Target, a NusG-like N-terminal domain-containing protein from Vibrionaceae: MKRWYLVYCKRNEQLRAYQHLTNQSVECFYPKIKVMKTIKSKIQLVEEPLSPSYMFVSFDDQQSLLFSAIRSTRGVVDFVRFGAYPKEVPAELVAALKSYDSLSDRKFAPIDRGVEMNNNGGIEVVFKETCGERREYLFLQMLYQYKSDVVVNNEN

Starting binder, a 64-residue minibinder: MDLKEELEKVEEEMKNLKKEFDDFLAEVFEAGDTSKKSKEISLKYLKTKYALNEKYEKIKKKLQ

Modelled complex:
Amino acid sequence: MKRWYLVYCKRNEQLRAYQHLTNQSVECFYPKIKVMKTIKSKIQLVEEPLSPSYMFVSFDDQQSLLFSAIRSTRGVVDFVRFGAYPKEVPAELVAALKSYDSLSDRKFAPIDRGVEMNNNGGIEVVFKETCGERREYLFLQMLYQYKSDVVVNNEN
Amino acid sequence: MDLKEELEKVEEEMKNLKKEFDDFLAEVFEAGDTSKKSKEISLKYLKTKYALNEKYEKIKKKLQ
């Protein structure tokens, strides 16, 4: 059974890690955002990773050797951990991020406080944040506090 | 002393920071803590992480 995890990527090596992991038949995903930039005096729409430090990976986690293979891949630093263990990411969160990514033709607009996200409120907030440290904080907060069918936080 | 010693000190700082940050996040985010204090602490860790990453890369380039 495949499950989703998160890896840290080396600075400026997210694409390299993506390519090497994909060559190992590991399913990879990282959210992107489209931004308007001036390049050679022209305004162009370019894609950037939402977070260049992180990438989602999916593999059969009953094959323990895959953890070592992924960890040793070029461009990968390590898994994001919860204590001693890599943190599993709910598949519903990954699916929600993929759906939002496919609709991310939105430009950076003035702050829009009319958040009608209904139950996915963390995703839009992350995509709208422009400060790198603050965006990473919101991204991590979303990952750790994402609620699905089962609520397992608060009461530990 | 030299650049290799400086790099080793930065690597140790990065390792210690990662451990402290991972432990902090596990406690705070799993508990659902959204206080301003916890947010400020998290942002301080992340700013330090970004600064250490930049320092590490600068030293590593000088050793090449």
């Amino acid at each position: 059974m495949k499950r989703w995890y998160l890896v840290y990527c080396k600075r400026n090596e997210q694409l390299r890690a993506y390519q090497h992991l994909t060559n190992q038949s590991v399913e990879c995903f990282y959210p992107k955002i489209k931004v308007m930039k001036t390049i050679k005096s022209k305004i162009q729409l370019v894609e950037e990773p939402l977070s260049p430090s992180y990438m989602f990976v999916s593999f059969d986690d009953q094959q323990s050797l895959l953890f070592s293979a992924i960890r040793s891949t070029r461009g990968v630093v390590d898994f994001v951990r919860f204590g001693a263990y890599p943190k599993e990411v709910p598949a519903e969160l990954v699916a929600a991020l993929k759906s939002y990514d496919s609709l991310s033709d939105r430009k950076f607009a003035p702050i829009d406080r009319g958040v009608e996200m209904n139950n996915n409120g963390g995703i839009e907030v992350v995509f709208k944040e422009t400060c790198g440290e603050r965006r990473e904080y919101l991204f991590l907060q979303m990952l750790y506090q994402y609620k699905s069918d089962v609520v397992v936080n608060n009461e530990n | 002393m030299d650049l290799k010693e400086e790099l080793e000190k930065v690597e140790e700082e990065m390792k210690n920071l990662k451990k402290e940050f991972d432990d902090f996040l596990a406690e705070v985010f799993e508990a659902g803590d959204t206080s301003k204090k916890s947010k400020e602490i998290s942002l301080k860790y992340l700013k330090t992480k970004y600064a250490l990453n930049e320092k590490y890369e600068k030293i590593k380039k000088k050793l090449q």

The site on the target spans strand residues (Tyr8, Tyr54, Val77 to Phe79), loops (Lys10 to Glu13, Val80 to Gly83) and helical surface (Arg16 and residues between Gly132 and Tyr144). All structures and outcomes here are computed, and none is a laboratory measurement. Each variant edits the parent sequence, meaning the best binder so far, and is compared with it.

K49Q replaces Lys49 in helix 2 of the starting binder, which has no reliable placement on the target. Does this variant bind more tightly?

Prediction: Yes, far more tightly, and it becomes the parent sequence. Gln49 rests against target Tyr8. A neutral, polar side chain may suit this spot better than a positive one, since the site already carries several basic residues.

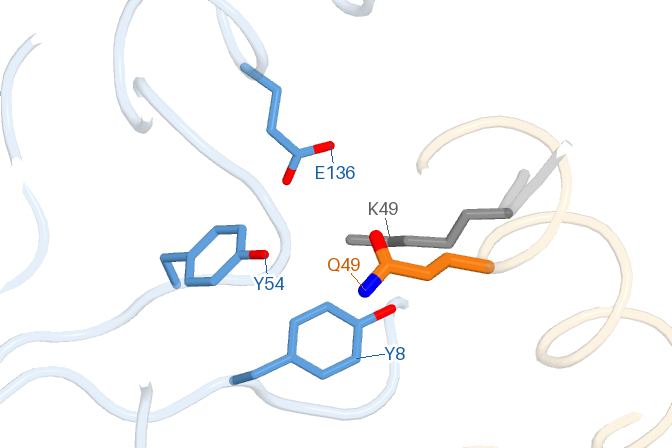
K49Q with target Tyr8, Tyr54 and Glu136; in close-ups the old side chain is gray, the new one orange and the target's residues blue. Each close-up shows one of several predicted models, with close polar atoms joined by dashes; the text counts only contacts that most of the models share.

Binder Met14 touches target Lys10 and Val77, Leu43 touches target Glu133, and Tyr56 packs against and hydrogen-bonds to target Lys10. Do M14F, L43F and Y56F together tighten or loosen the complex?

Prediction: They loosen it greatly, leaving no dependable binding position. Added bulk or the loss of the tyrosine hydroxyl could be responsible, but the edits cannot be separated.

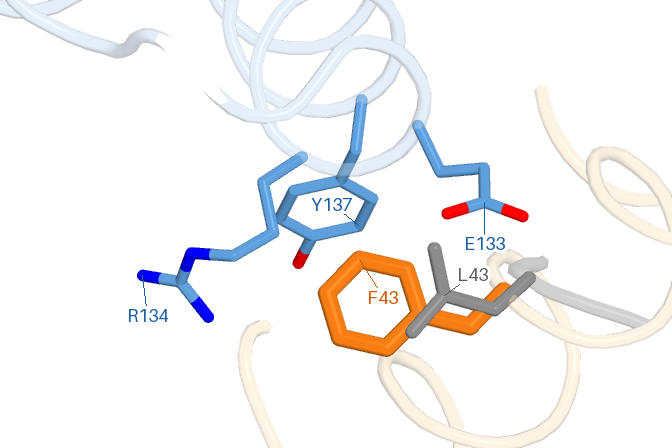
L43F with target Glu133, Arg134 and Tyr137.

Binder Lys15, Lys47 and Gln49 lie against target Val77, Glu133 and Tyr8, respectively. Is binding preserved, improved or reduced following K15S, K47Y and Q49P?

Prediction: Sharply reduced, with no settled placement. Proline lacks the backbone NH that a helix needs, so Q49P is a plausible culprit, though it is not isolated.

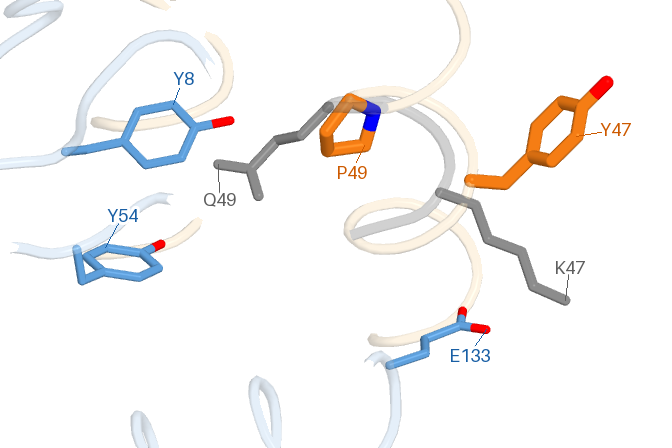
Q49P and K47Y, overlaid on the parent's pose, with target Tyr8, Tyr54 and Glu133.

Ser42, in the binder's helix 2, sits against target Tyr137. Is the S42G variant a stronger binder than the parent sequence, or a weaker one?

Prediction: Neither; it binds about equally, and the parent stays. Gly42 only grazes the ring, while binder Lys18 trades a hydrogen bond to target Tyr54 for contact with Val80. The serine side chain appears to contribute little.

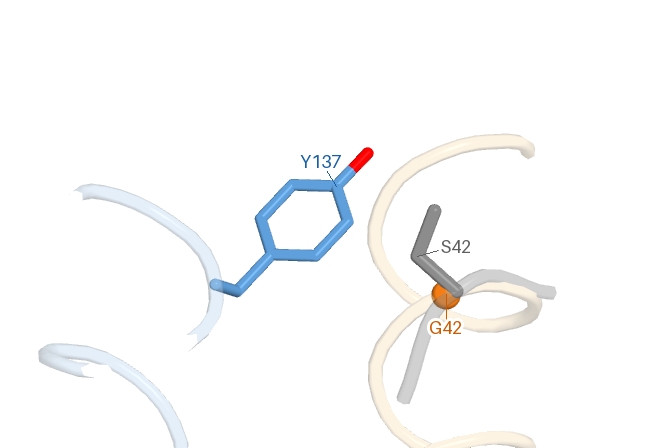
S42G with target Tyr137.

In helix 1, binder Lys15 touches target Val77, Ala26 touches target Phe82, and Phe29 meets target Gln141, Tyr144 and Gln145. What is the effect of K15F, A26P and F29I on binding?

Prediction: Strongly unfavourable; the model cannot place the binder with confidence. The proline may distort helix 1 and isoleucine offers less surface than phenylalanine, but no single edit can be blamed.

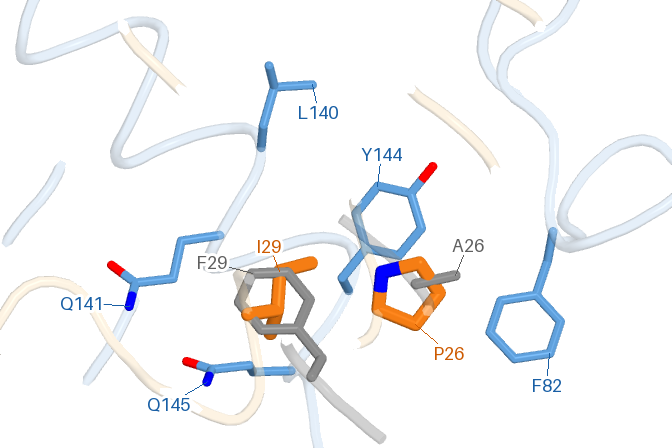
F29I and A26P, overlaid on the parent's pose, with target Phe82, Leu140, Gln141, Tyr144 and Gln145.

Binder Lys60 forms a salt bridge with target Glu13 while lying near the like charge of target Arg16. Does the K60Y variant bind more tightly than the parent sequence?

Prediction: No; binding is weaker. Tyr60 hydrogen-bonds to target Arg16 and Arg74, but the salt bridge is gone, and binder Lys18 loses hold of target Tyr54. The charge pair seems worth more than the new bonds.

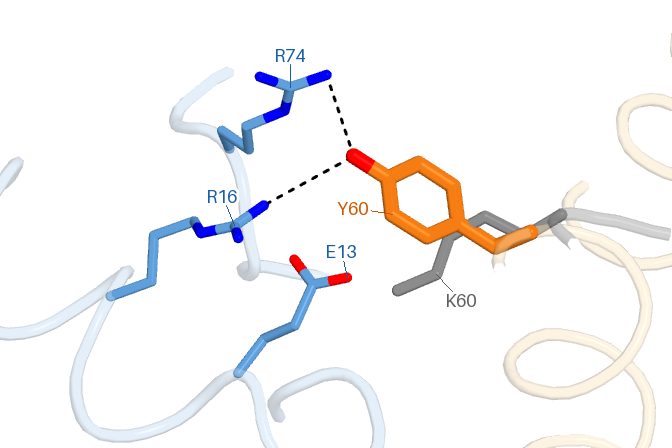
K60Y with target Glu13, Arg16 and Arg74.

Binder Gln49 touches target Tyr8, Glu57 touches target Asn12 near the like-charged Glu13, and Lys60 pairs with that glutamate. Do Q49F, E57I and K60R tighten or loosen the complex?

Prediction: They loosen it severely, and no reliable arrangement emerges. Arginine keeps the positive charge, so the two hydrophobic replacements are the likelier suspects, although this variant cannot settle that.

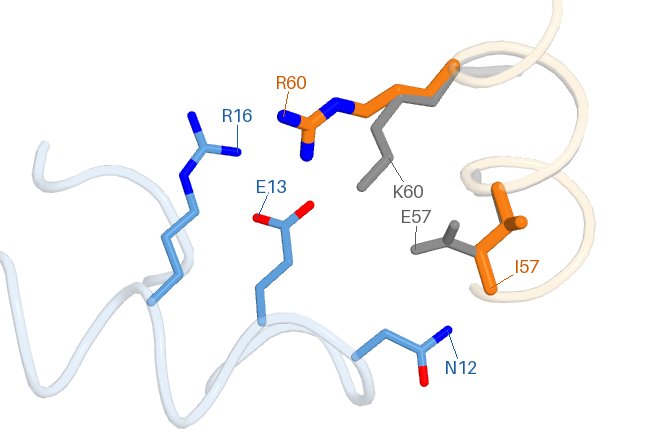
K60R and E57I, overlaid on the parent's pose, with target Asn12, Glu13 and Arg16.

The ring of binder Phe29 lies against target Gln141, Tyr144 and Gln145. Is binding preserved, improved or reduced following F29D?

Prediction: Reduced. Asp29 still touches target Tyr144 and gains a salt bridge with target Lys147, but no longer packs against the glutamines. A small charged group probably cannot replace the broad surface of a ring.

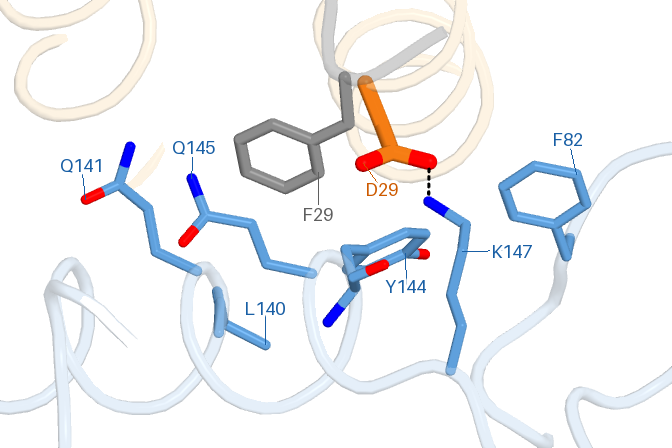
F29D with target Phe82, Gln141, Tyr144, Gln145 and Lys147.

Binder Lys39, in helix 2, leans on target Tyr137. Is the K39F variant a stronger binder or a weaker one?

Prediction: Neither, so the edit is not kept. Phe39 reaches target Arg134 as well as Tyr137, but binder Tyr50 loses its contact with target Glu133 and its hydrogen bond to Glu136. The gains and losses may cancel.

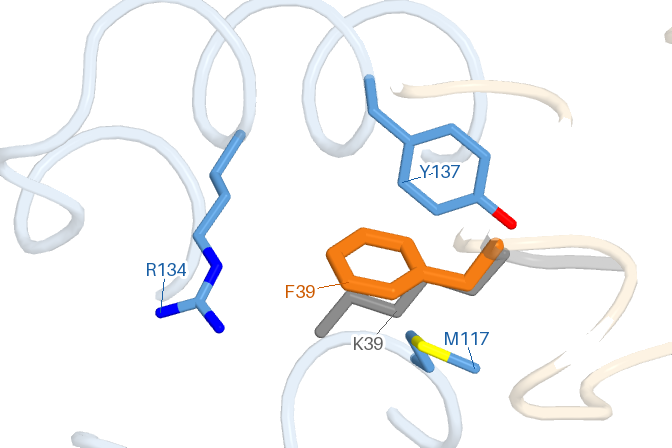
K39F with target Met117, Arg134 and Tyr137.

Binder Gln49 rests on target Tyr8. How does Q49I, on its own, affect binding?

Prediction: Very unfavourably; the binder no longer has a dependable position. Removing the starting lysine's charge is evidently not enough. Glutamine's unbranched shape or its polar amide probably matters, which would also fit the results with proline and phenylalanine.

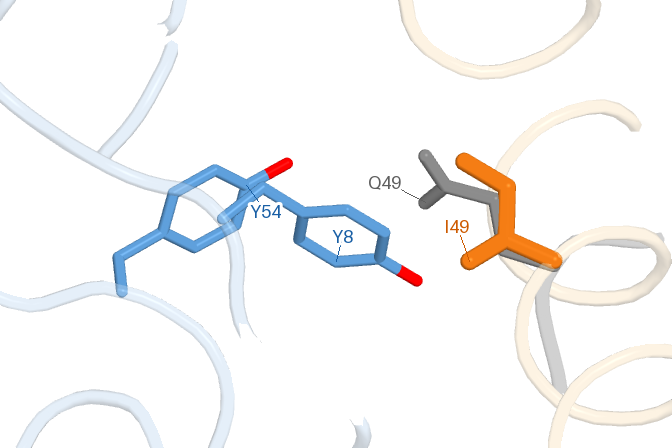
Q49I, overlaid on the parent's pose, with target Tyr8 and Tyr54.

Lys18, in the binder's helix 1, packs against target Tyr8 and Tyr54 and hydrogen-bonds to the latter. Does the K18H variant bind more tightly than the parent sequence?

Prediction: Yes, and it becomes the new parent. His18 packs against target Tyr8, Asp78 and Val80 and hydrogen-bonds to the backbone of target Phe79. Nearby, binder Asp22 gains a salt bridge with target Arg81 and a hydrogen bond to the backbone of Phe82. The compact polar ring seems to seat helix 1 better along this strand and loop.

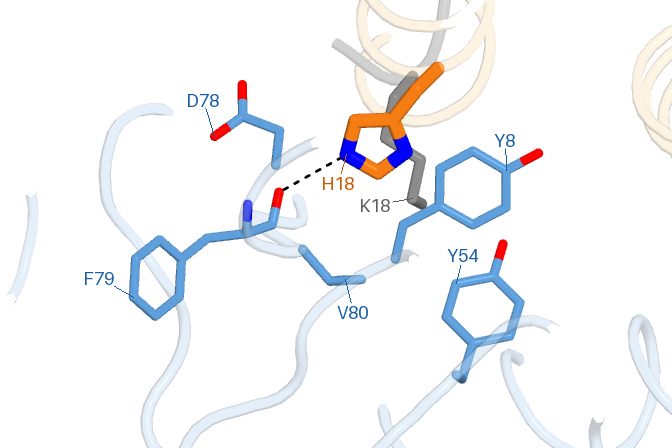
K18H with target Tyr8, Tyr54, Asp78, Phe79 and Val80.

Thr34, in the loop between the binder's helices, makes no lasting contact with the target. Does T34N tighten or loosen the complex?

Prediction: It loosens it greatly, leaving the placement uncertain. The contacts do not explain this; the threonine may help shape the turn.

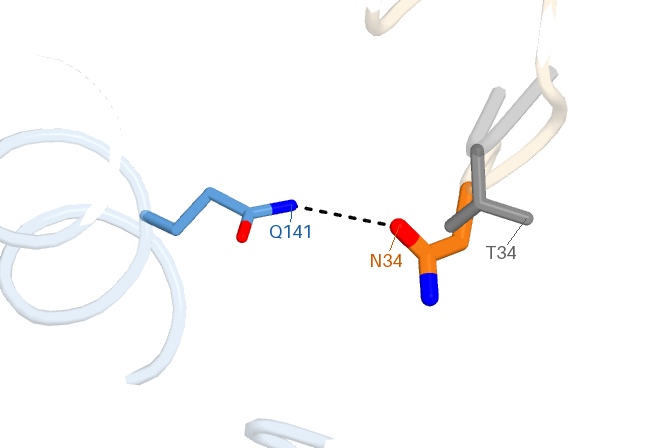
T34N with target Gln141.

Binder Met14 touches target Lys10, while Tyr56 touches Lys10 and hydrogen-bonds to target Glu13. Binder Asp22 pairs with target Arg81 and bonds to the backbone of Arg81 and Phe82. Is binding preserved, improved or reduced following M14I, D22N and Y56D?

Prediction: Reduced. Ile14 shifts to target Val77, Asn22 gives up the salt bridge and the Phe82 bond, and Asp56 puts negative charge beside target Glu13. That repulsion is a plausible cause, but the edits act together here.

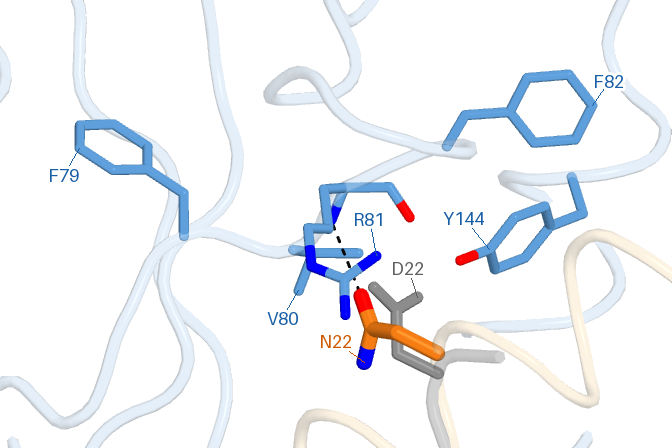
D22N with target Phe79, Val80, Arg81 and Phe82.

Binder Lys19 brushes target Arg81, and Ser42 touches target Tyr137. Binder Asn53 packs against target Arg11 and hydrogen-bonds to its backbone and to target Tyr8. With K19R, S42A and N53H, is the variant a stronger binder or a weaker one?

Prediction: Neither, and the parent stays. His53 keeps asparagine's hydrogen bonds and adds contact with target Lys10, Ala42 still meets target Tyr137, and Arg19 sits near the like-charged target Arg81. Retaining the existing interactions probably explains the tie.

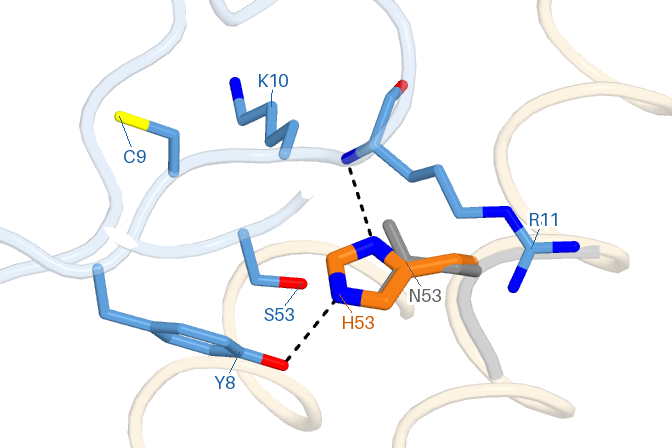
N53H with target Tyr8, Cys9, Lys10 and Arg11.

Binder Asp22 grips target Arg81 and the backbone of Phe82, Lys39 touches target Tyr137, and Glu57 touches target Asn12. What is the effect of D22Y, K39L and E57Y on binding?

Prediction: Strongly unfavourable. Tyr22 lets go of that grip, instead bonding to target Tyr54 and packing against Val80 and Leu140. Leu39 stays on target Tyr137, and Tyr57 meets target Arg11 and Asn12. The lost grip may be the main cost, though it is not tested alone.

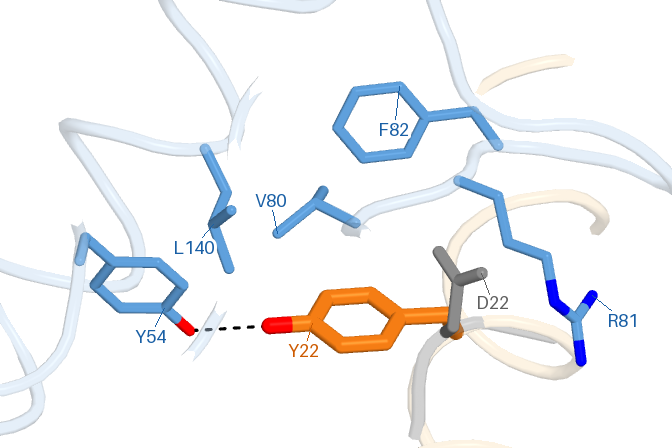
D22Y with target Tyr54, Val80, Arg81, Phe82 and Leu140.

Binder Leu25 touches target Phe82 and Leu140, Lys39 touches target Tyr137, and Tyr56 touches target Lys10 and bonds to Glu13. With L25A, K39R and Y56W, does the variant bind more tightly?

Prediction: No; binding is much weaker. Ala25 no longer reaches target Leu140, Arg39 stays on target Tyr137, and Trp56 packs against target Lys10 and Glu13 without the hydrogen bond. Lost hydrophobic packing and the lost bond may both contribute.

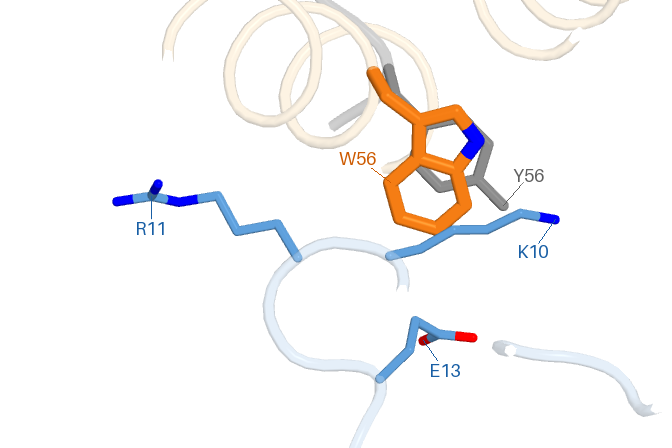
Y56W with target Lys10, Arg11 and Glu13.

Binder Ala26 touches target Phe82, Leu43 touches target Glu133 and Arg134, and Glu57 touches target Asn12 close to Glu13. Do A26F, L43Y and E57K tighten or loosen the complex?

Prediction: They tighten it, and all three enter the parent sequence. Phe26 spans target Phe82, Gly83 and Tyr144, while Tyr43 adds target Tyr137 to its contacts. Lys57 keeps target Asn12 without the like-charge pairing with Glu13, and binder Lys47 gains a salt bridge with target Glu133. Broader aromatic packing and better-matched charges probably help, but the credit belongs to the set.

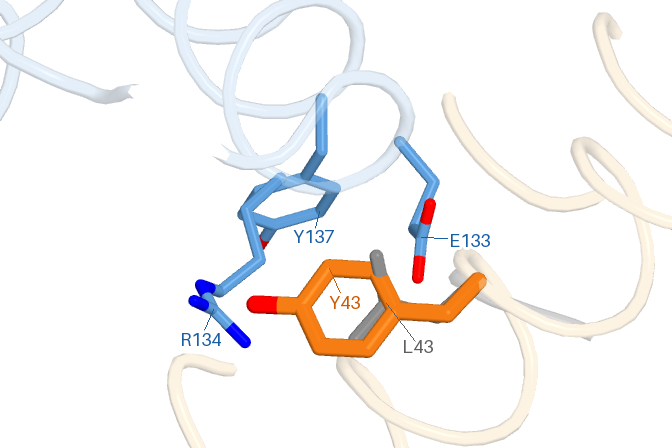
L43Y with target Glu133, Arg134 and Tyr137.

Binder Asp22 forms a salt bridge with target Arg81 and hydrogen bonds to the backbone of Arg81 and Phe82. Is binding preserved, improved or reduced following D22N alone?

Prediction: Preserved, and the parent stays. Asn22 keeps its packing and backbone bond with target Arg81, losing the other two links. The charge seems dispensable in this parent, which suggests that M14I or Y56D weighed more in the earlier variant containing D22N.

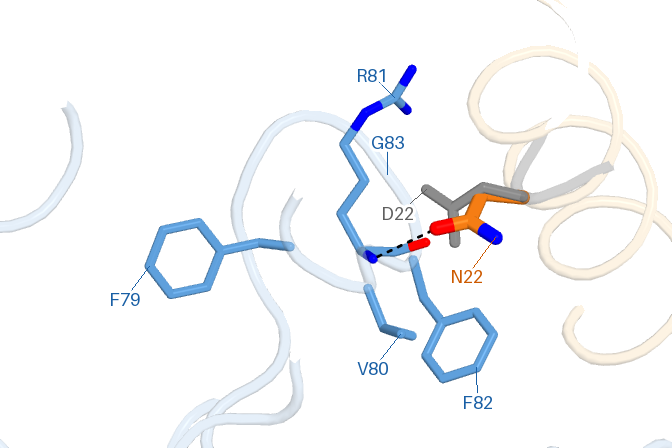
D22N with target Val80, Arg81, Phe82 and Gly83.

The best design carries K49Q, K18H, A26F, L43Y and E57K. It has a confidently modelled interface and is predicted to bind far better than the starting binder.

Final binder: MDLKEELEKVEEEMKNLHKEFDDFLFEVFEAGDTSKKSKEISYKYLKTQYALNEKYKKIKKKLQ

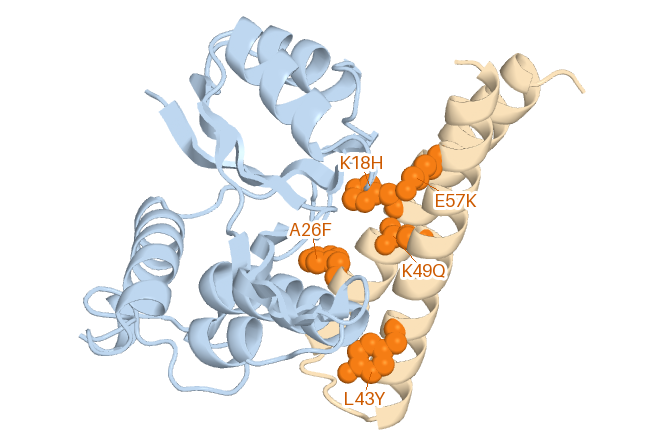
The final complex, with the target pale blue, the binder pale orange and side chains that differ from the start as orange spheres.

The predictions favour glutamine at binder position 49, against target Tyr8, and histidine at 18, bonded to the backbone of target Phe79; single edits support both. Along helix 1, they favour a small polar residue at 22 for the target's Arg81 loop, and large hydrophobic side chains at 25, 26 and 29 over target Phe82, Leu140 and Tyr144. Along helix 2, they favour a hydrogen-bonding residue at 53, tyrosine at 43 against target Glu133, Arg134 and Tyr137, and Tyr56, Lys57 and Lys60 around target Asn12 and Glu13. Support for 25, 26, 43, 53, 56 and 57 comes only from combined edits, while binder positions 39 and 42 appear tolerant.

The predictions disfavour lysine or isoleucine at binder position 49, aspartate at 29, tyrosine at 60 and asparagine at loop position 34. Less certainly, they also argue against prolines in the helices, a bulky ring at 22 and negative charge beside target Glu13.